Reading a minibinder interface on TdcF

The target is the reactive intermediate deaminase TdcF, a member of the RidA family.

Target sequence: MAQVIPVDLPDLGQPFSWATRAAGMTFTAQGPVRGDGTIETGSIEAQARLTFENLRRTLAAGGLRLHDVAQVLIYLTEDEDMRAVDRVYRTFFDAPYPNRSTVVVKALVVPGMRIEIVAYAAACDAPARATTNSPI

The starting design is an 88-residue minibinder: MVKLVDFKDKVVLEISDEKLEKLKEIAKEIPIDGSKVVDVIKDDGIYKVKVSVFDDPYDSPDYLHFKLTVLDENGEPKTYGTEQKVKR

Modelled complex:
């Protein structure tokens, strides 16, 4: 049985865990869920930002960083949203980027929700320290 | 002026236009997908700011794209990455 990772995200009363760990891998699914359990249904930018922030928070609860993400699966309801999602995505992830697949689906099961993700993560070595310039 | 905000949308660092121009020049020295950490000196202390250069396929090739992220004492992002660009 996979270990459930306790996450500070609301209990939605549905039969799933926000994150589990098995065989050195962390498995999580995330959407634009607010702290009170409601769904952010505004702009795709607002939805994506909350979704990736929920990912960051979930990974942190398991002792992981976004740097530890190996793969992201992105489910969208509109193909024109991809540019905006990429813009938000780059505020969370740096190169070298995780593996990623993005698809457009007929619908997500919550009305108004335009993005959902699945992420797989595993602890990796600390990133190499970046070089510095003179202070400014 | 550019504001770097944490994950609760609280401003962590405001970067003046003067310092931003210096960061733009630093970004030009960084290869695509590379990064450097720059110490930004303010009255209330020194901030570690990561400058990360990336390619934006949706914008003109005349621009260099980069983002600014404040790092905590462990080198982890304290803020969202804030996108900037500069003409090559």
């Amino acid at each position: 049985m996979a270990q459930v990772i306790p996450v500070d995200l609301p209990d939605l009363g549905q039969p799933f865990s926000w994150a589990t760990r098995a065989a050195g891998m962390t498995f999580t699914a995330q959407g634009p869920v607010r702290g009170d359990g409601t769904i952010e249904t505004g702009s795709i930018e607002a939805q994506a930002r909350l979704t990736f922030e929920n990912l960051r928070r979930t990974l942190a609860a398991g002792g992981l960083r976004l740097h530890d993400v190996a793969q992201v699966l992105i489910y969208l309801t509109e193909d024109e949203d991809m540019r905006a999602v990429d813009r938000v995505y780059r505020t969370f992830f740096d190169a070298p980027y995780p593996n990623r697949s993005t698809v457009v689906v007929k619908a997500l099961v919550v009305p108004g929700m335009r993005i959902e993700i699945v992420a797989y993560a595993a602890a990796c070595d600390a990133p190499a320290r970046a070089t510095t310039n003179s202070p400014i | 002026m550019v504001k770097l905000v944490d994950f609760k949308d609280k401003v962590v660092l405001e970067i003046s236009d003067e310092k931003l121009e210096k960061l733009k020049e630093i970004a030009k020295e960084i290869p695509i997908d590379g990064s450097k950490v720059v110490d930004v000196i303010k009255d209330d202390g020194i901030y570690k700011v990561k400058v990360s250069v990336f390619d934006d396929p949706y914008d003109s090739p005349d621009y260099l794209h980069f983002k600014l992220t404040v790092l905590d004492e462990n080198g982890e992002p304290k803020t969202y990455g804030t996108e900037q660009k500069v003409k090559r």

The site combines an arginine-rich helical face, including R83, R87 and R90, with the loop through F93 and D94 and the C-terminal tail ending at I136. The binder's first helix and third strand meet the tail, while its later strands and loops cover the helical face. All structures and outcomes here are computed, so they are forecasts of binding and not measurements. Each candidate is built on the reference, the best design so far, and compared with it. Replacements always refer to the binder.

1. S35I is predicted to weaken binding. The binder's S35, on strand 3, only grazes the target's A130, and with isoleucine there the complex has no reliable placement. A larger, branched side chain may fit poorly beside the tail, but so faint a contact explains little. The starting design remains the reference.

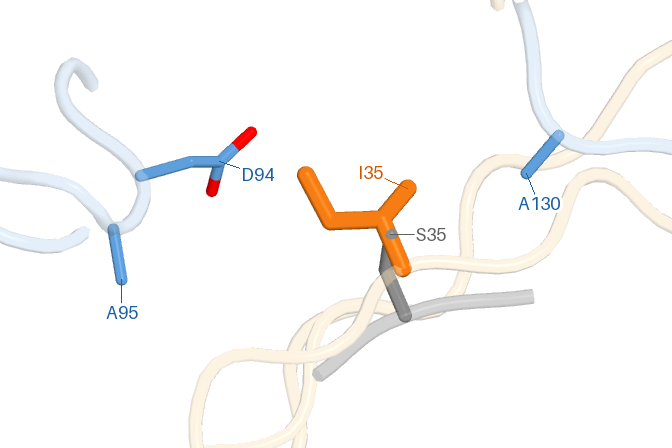
S35I near target D94, A95 and A130, with the old side chain gray, the new one orange and the target's residues blue. Throughout, dashed lines are the polar contacts of just the one model drawn; the text goes by what most predictions agree on, which may be fewer bonds.

2. F7M/K19W is inferior by the score and is dropped. In the reference, the binder's loop residue F7 lies against target E53 and R56, while K19, on helix 1, touches target I136 and hydrogen bonds to its backbone. The candidate trades a flat ring for a flexible chain and an amine for a bulky indole. It yields no dependable pose, and either replacement could be responsible.

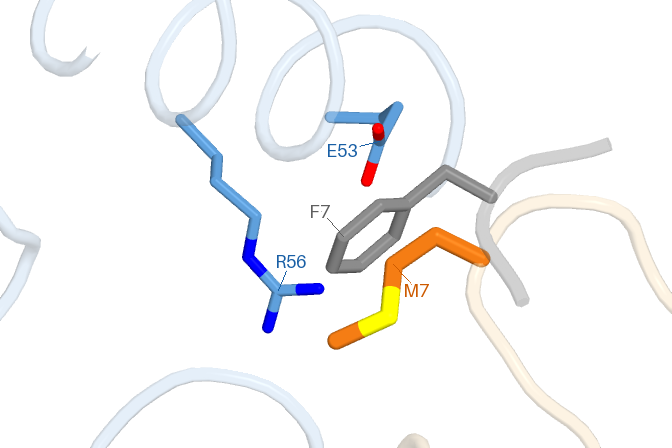
F7M with target E53 and R56.

3. With K50E/Y80F, the modelled interaction gets weaker. The binder's K50, on strand 4, forms a salt bridge with target D94, and its loop residue Y80 rests on target R49 and F92. Glutamate would put like charges together, and phenylalanine keeps the ring but lacks the hydroxyl. The candidate cannot be placed with confidence, so both ideas remain inferences, and neither replacement is kept.

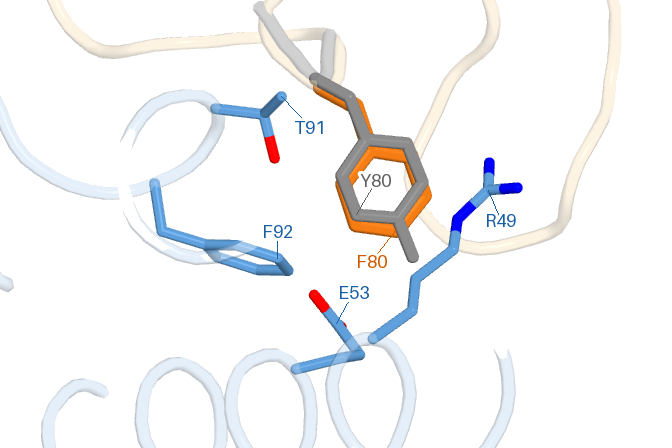
Y80F among target R49, E53, T91 and F92.

4. G81W is predicted to boost binding greatly. The glycine in this binder loop offers a backbone hydrogen bond to target T91 and nothing more. Tryptophan preserves that bond and lays its ring against target T91, F92 and D94, apparently covering surface that was left bare. The salt bridge from binder K50 to D94 disappears, so the new packing seems to be worth more than that ion pair. This candidate becomes the reference.

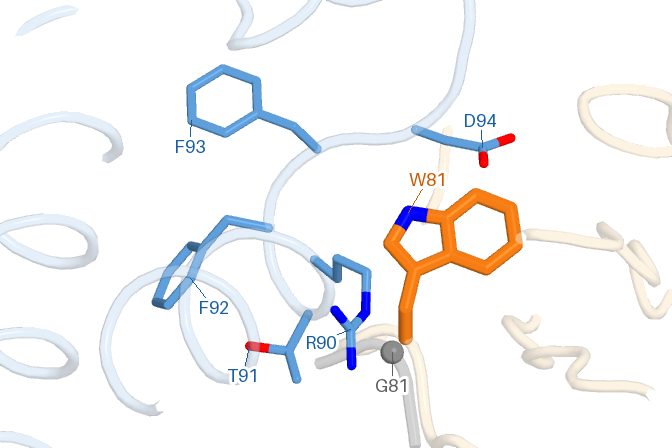
G81W beside target R90, T91, F92, F93 and D94.

5. K19M is predicted to diminish binding. Methionine still touches target I136 from the binder's first helix, but it cannot make the lysine's hydrogen bond to the backbone of that residue. Since the two side chains are of similar size, the missing donor is the likely cause. I136 also ends the chain, where a positive partner would suit the free carboxylate. K19 stays.

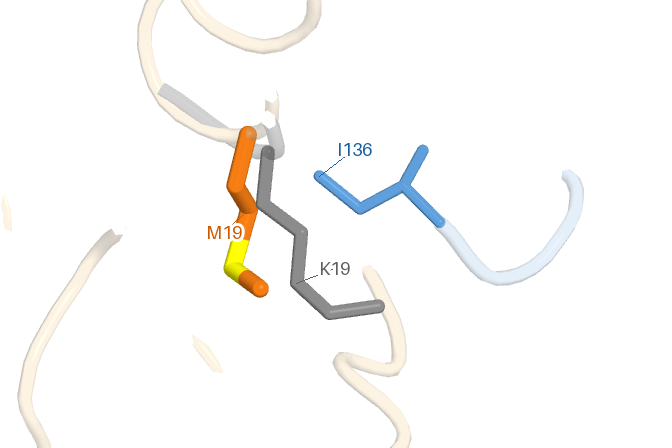
K19M next to target I136.

6. V38N/E76D is far inferior by the score. The binder's V38, on strand 3, sits against target I136, and its loop residue E76 lies along target R65 in a salt bridge. Asparagine makes a hydrophobic contact polar, while aspartate keeps the charge but shortens its reach. No credible pose emerges and the two effects cannot be separated, so the reference is unchanged.

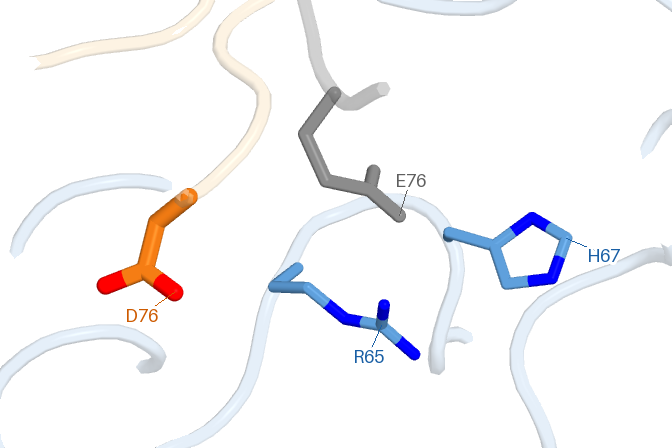
E76D near target R65 and H67, with the variant laid onto the earlier design's pose.

7. F54I leaves predicted binding about the same. From strand 4 of the binder, isoleucine leans on target R90 as phenylalanine does, and binder K67 gains a contact with the same arginine. An aromatic ring therefore seems unnecessary here, perhaps because a sizeable aliphatic group also suits the hydrocarbon stem of R90. With no clear gain, F54 is retained.

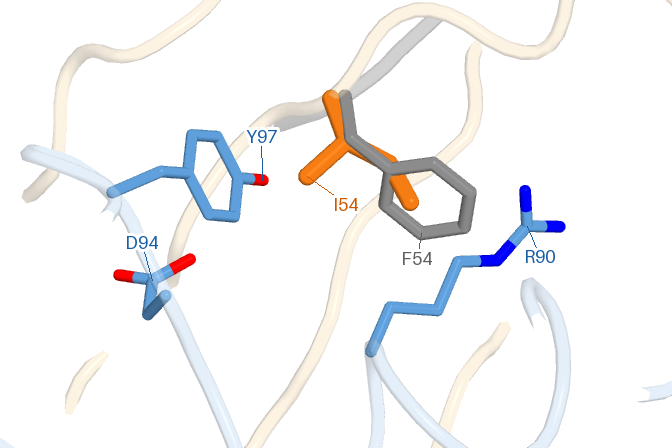
F54I with target R90, D94 and Y97.

8. The modelled interaction gets much weaker with S52H/Y58S. The binder's S52, on strand 4, hydrogen bonds to target D94. Its loop residue Y58 lies against target R83 and also hydrogen bonds to it through the backbone. Histidine may crowd a spot suited to a small hydroxyl, and serine gives up the tyrosine's broad surface. The pose becomes too uncertain to tell which matters more, and both are discarded.

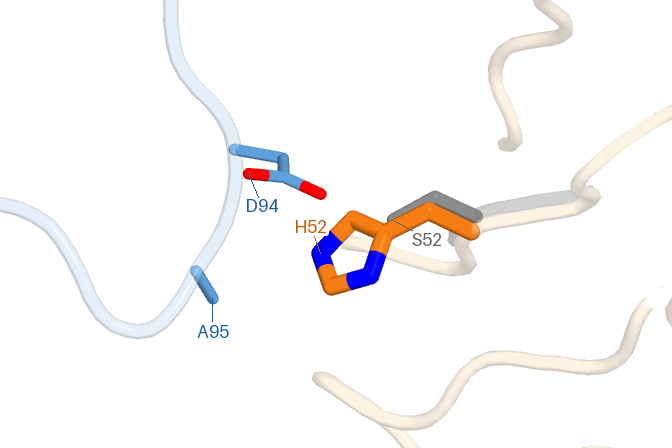
S52H near target D94 and A95.

9. V40I makes no real difference to the score. Both side chains reach target I136 from the binder's third strand, and both are beta-branched hydrophobes well suited to a strand. The extra carbon appears to be accommodated without finding a new partner. The reference keeps V40.

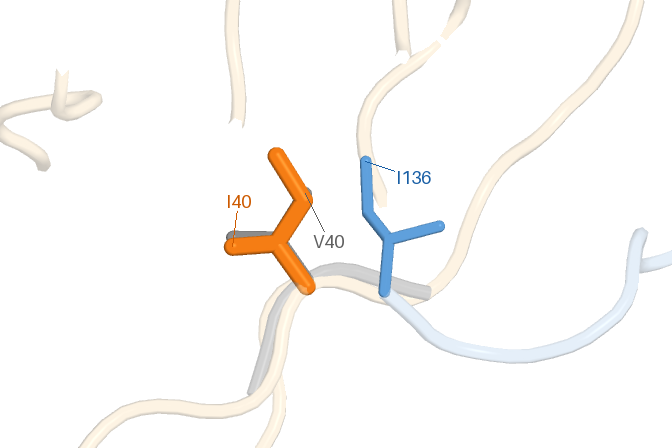
V40I against target I136.

10. D9P is predicted to weaken binding severely. The binder's D9 sits in a loop and has no persistent contact with the target in the reference, yet the proline candidate has no trustworthy pose. Lost contacts do not account for this. Proline may distort the loop, or the negative charge may be useful near target R49. The aspartate stays.

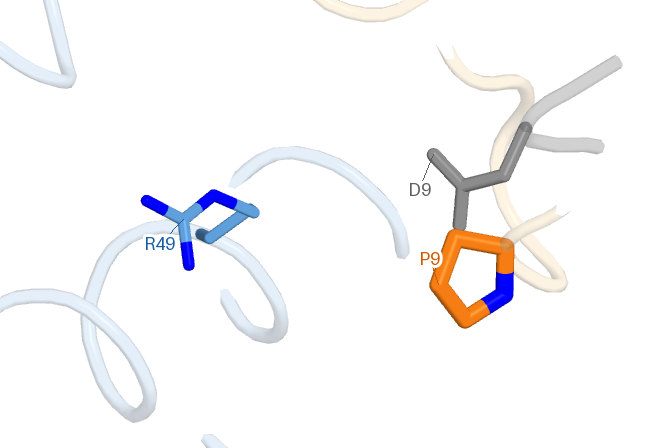
D9P near target R49.

11. D9Y/K22V is much inferior by the score. The binder again loses its aspartate, this time to a large aromatic residue, and K22, which reaches target I136 from helix 1, gives way to a short side chain less suited to helices. The complex cannot be modelled convincingly. Together with the previous candidate this hints that D9 matters, although K22V could equally be the cause here. Neither is carried forward.

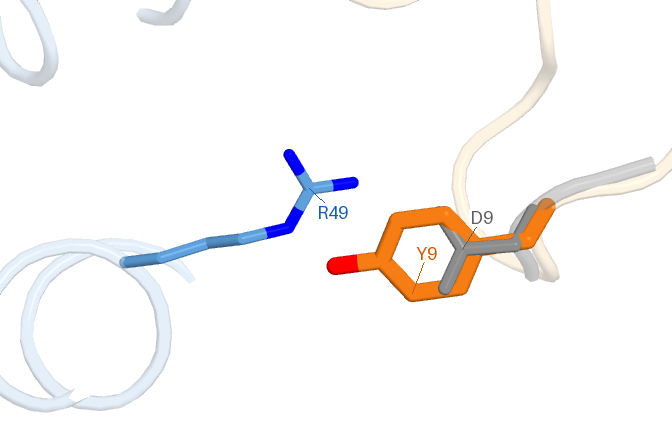
D9Y near target R49, with the variant laid onto the earlier design's pose.

12. E73K/E83L is predicted to strengthen binding. The binder's loop position 73 has no lasting target contact before or after. On strand 6, binder E83 forms a salt bridge with target R90, whereas leucine settles against R87, R90 and T91. The surroundings adjust too: binder D56 loses its salt bridge to R90, D55 gains a backbone hydrogen bond to it, and K67 gains a hydrogen bond to target Y97. Arginine stems can evidently serve as a packing surface, though the leucine's contribution is not isolated from the charge reversal at 73. Both replacements enter the reference.

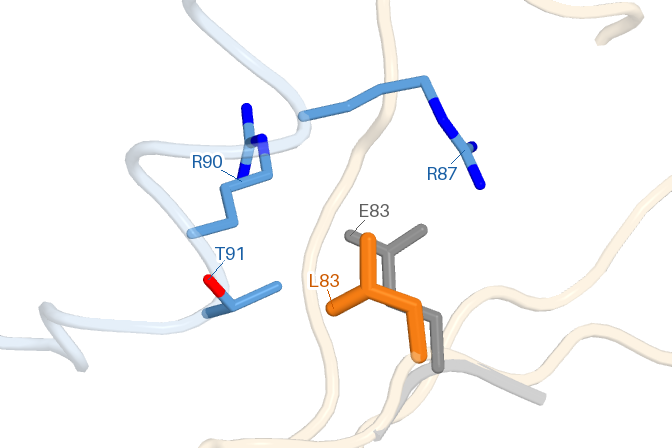
E83L against target R87, R90 and T91.

13. With K36T/K48E, the modelled interaction gets stronger. On the binder's third strand, K36 merely brushes target T131 and N133, while the shorter threonine hydrogen bonds to N133. On strand 4, K48 has no regular partner, but glutamate forms a salt bridge with target R129. Each replacement adds a plausible polar tie to the tail, and the gain belongs to them as a pair. This is the new reference.

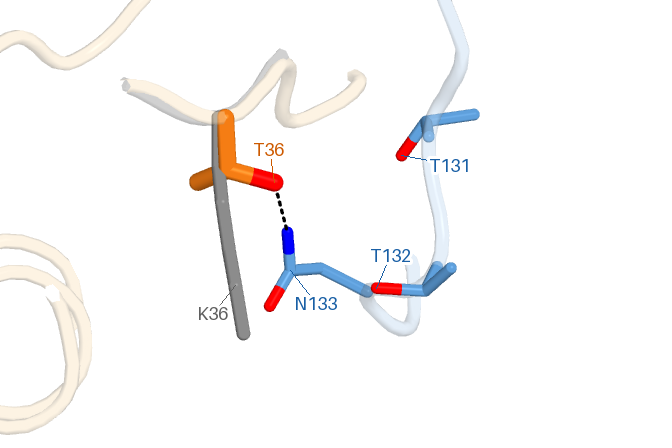
K36T alongside target T131, T132 and N133.

14. F54S is predicted to diminish binding sharply. The binder's phenylalanine rests on target R90, and with serine in its place no confident arrangement of the complex is found. Since isoleucine is tolerated here in an earlier background, the position probably needs nonpolar bulk, aromatic or not, which serine cannot supply. F54 stays.

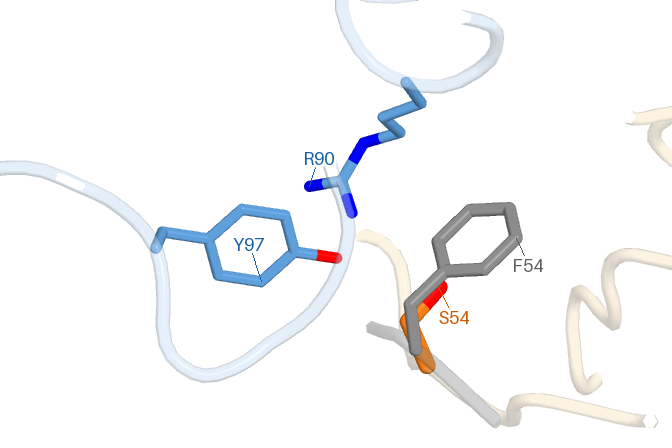
F54S near target R90 and Y97, with the variant laid onto the earlier design's pose.

15. L83Y proves far inferior by the score. The binder's tyrosine still contacts target R87, R90 and T91, and even adds a hydrogen bond to the backbone of R87. Elsewhere, however, binder Y58 loses its contact with target D86. The longer ring may push the binder slightly off this helix, though the contacts only partly explain so large a drop. Leucine is retained.

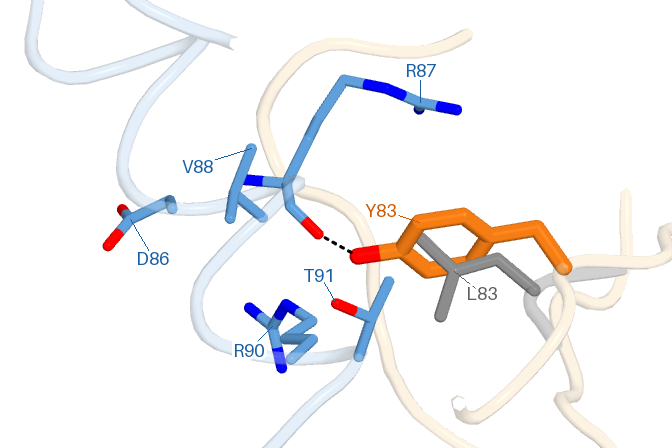
L83Y among target D86, R87, V88, R90 and T91.

16. F7W/E76Q is predicted to weaken binding. Tryptophan at binder position 7 keeps the contact with target R56 and extends to F92. Glutamine at 76 still touches target R65 but loses the glutamate's salt bridge to it and its hydrogen bond to H67. Binder D72 takes up a salt bridge with R65, and Y58 again leaves target D86. The lost acid is a reasonable suspect, but the larger ring may also shift the fit. The reference stands.

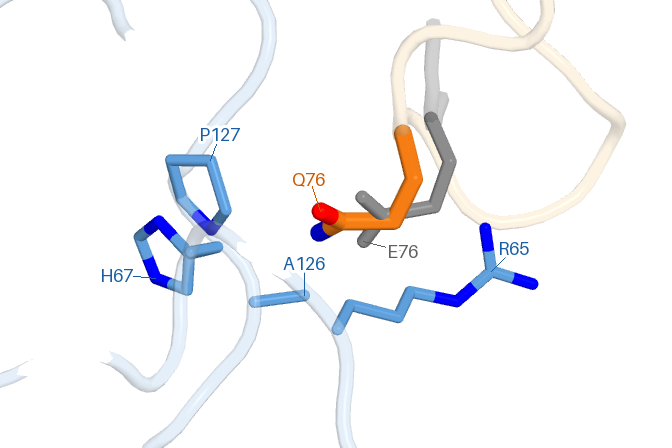
E76Q with target R65, H67, A126 and P127.

The best design overall is candidate 13, which carries K36T/K48E/E73K/G81W/E83L and is far superior to the start by the score, with a confidently predicted interface.

Final sequence: MVKLVDFKDKVVLEISDEKLEKLKEIAKEIPIDGSTVVDVIKDDGIYEVKVSVFDDPYDSPDYLHFKLTVLDKNGEPKTYWTLQKVKR

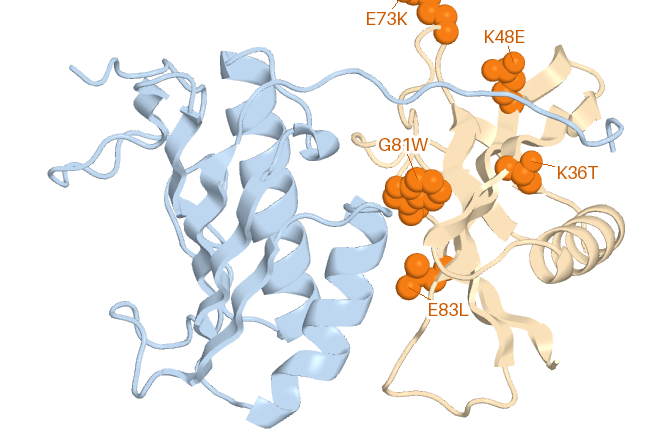
The whole final complex, with the target pale blue, the binder pale orange and the side chains that differ from the start shown as orange spheres.

For this target, the predictions favor nonpolar packing on and around the helix bearing R90. The clearest gain comes from tryptophan at binder position 81, covering target T91, F92 and D94. Position 54 suits a substantial hydrophobe such as phenylalanine or isoleucine, and position 83 suits leucine. On the tail, target I136 is held by the binder's hydrophobic V38 and V40, backbone hydrogen bonds from D39 and I41, and the donor K19.

Around these patches, the modelled interface pairs binder acids with target arginines: D9 with R49, E48 with R129, D56 with R87 and E76 with R65. Binder T36 hydrogen bonds to target N133, and binder S52 and K67 engage target D94, although none of these polar pairings is tested cleanly on its own. The predictions argue against serine at 54, tyrosine at 83, methionine at 19, proline at 9 and isoleucine at 35. Paired replacements also suggest, less firmly, leaving V38, S52, Y58 and E76 as they are.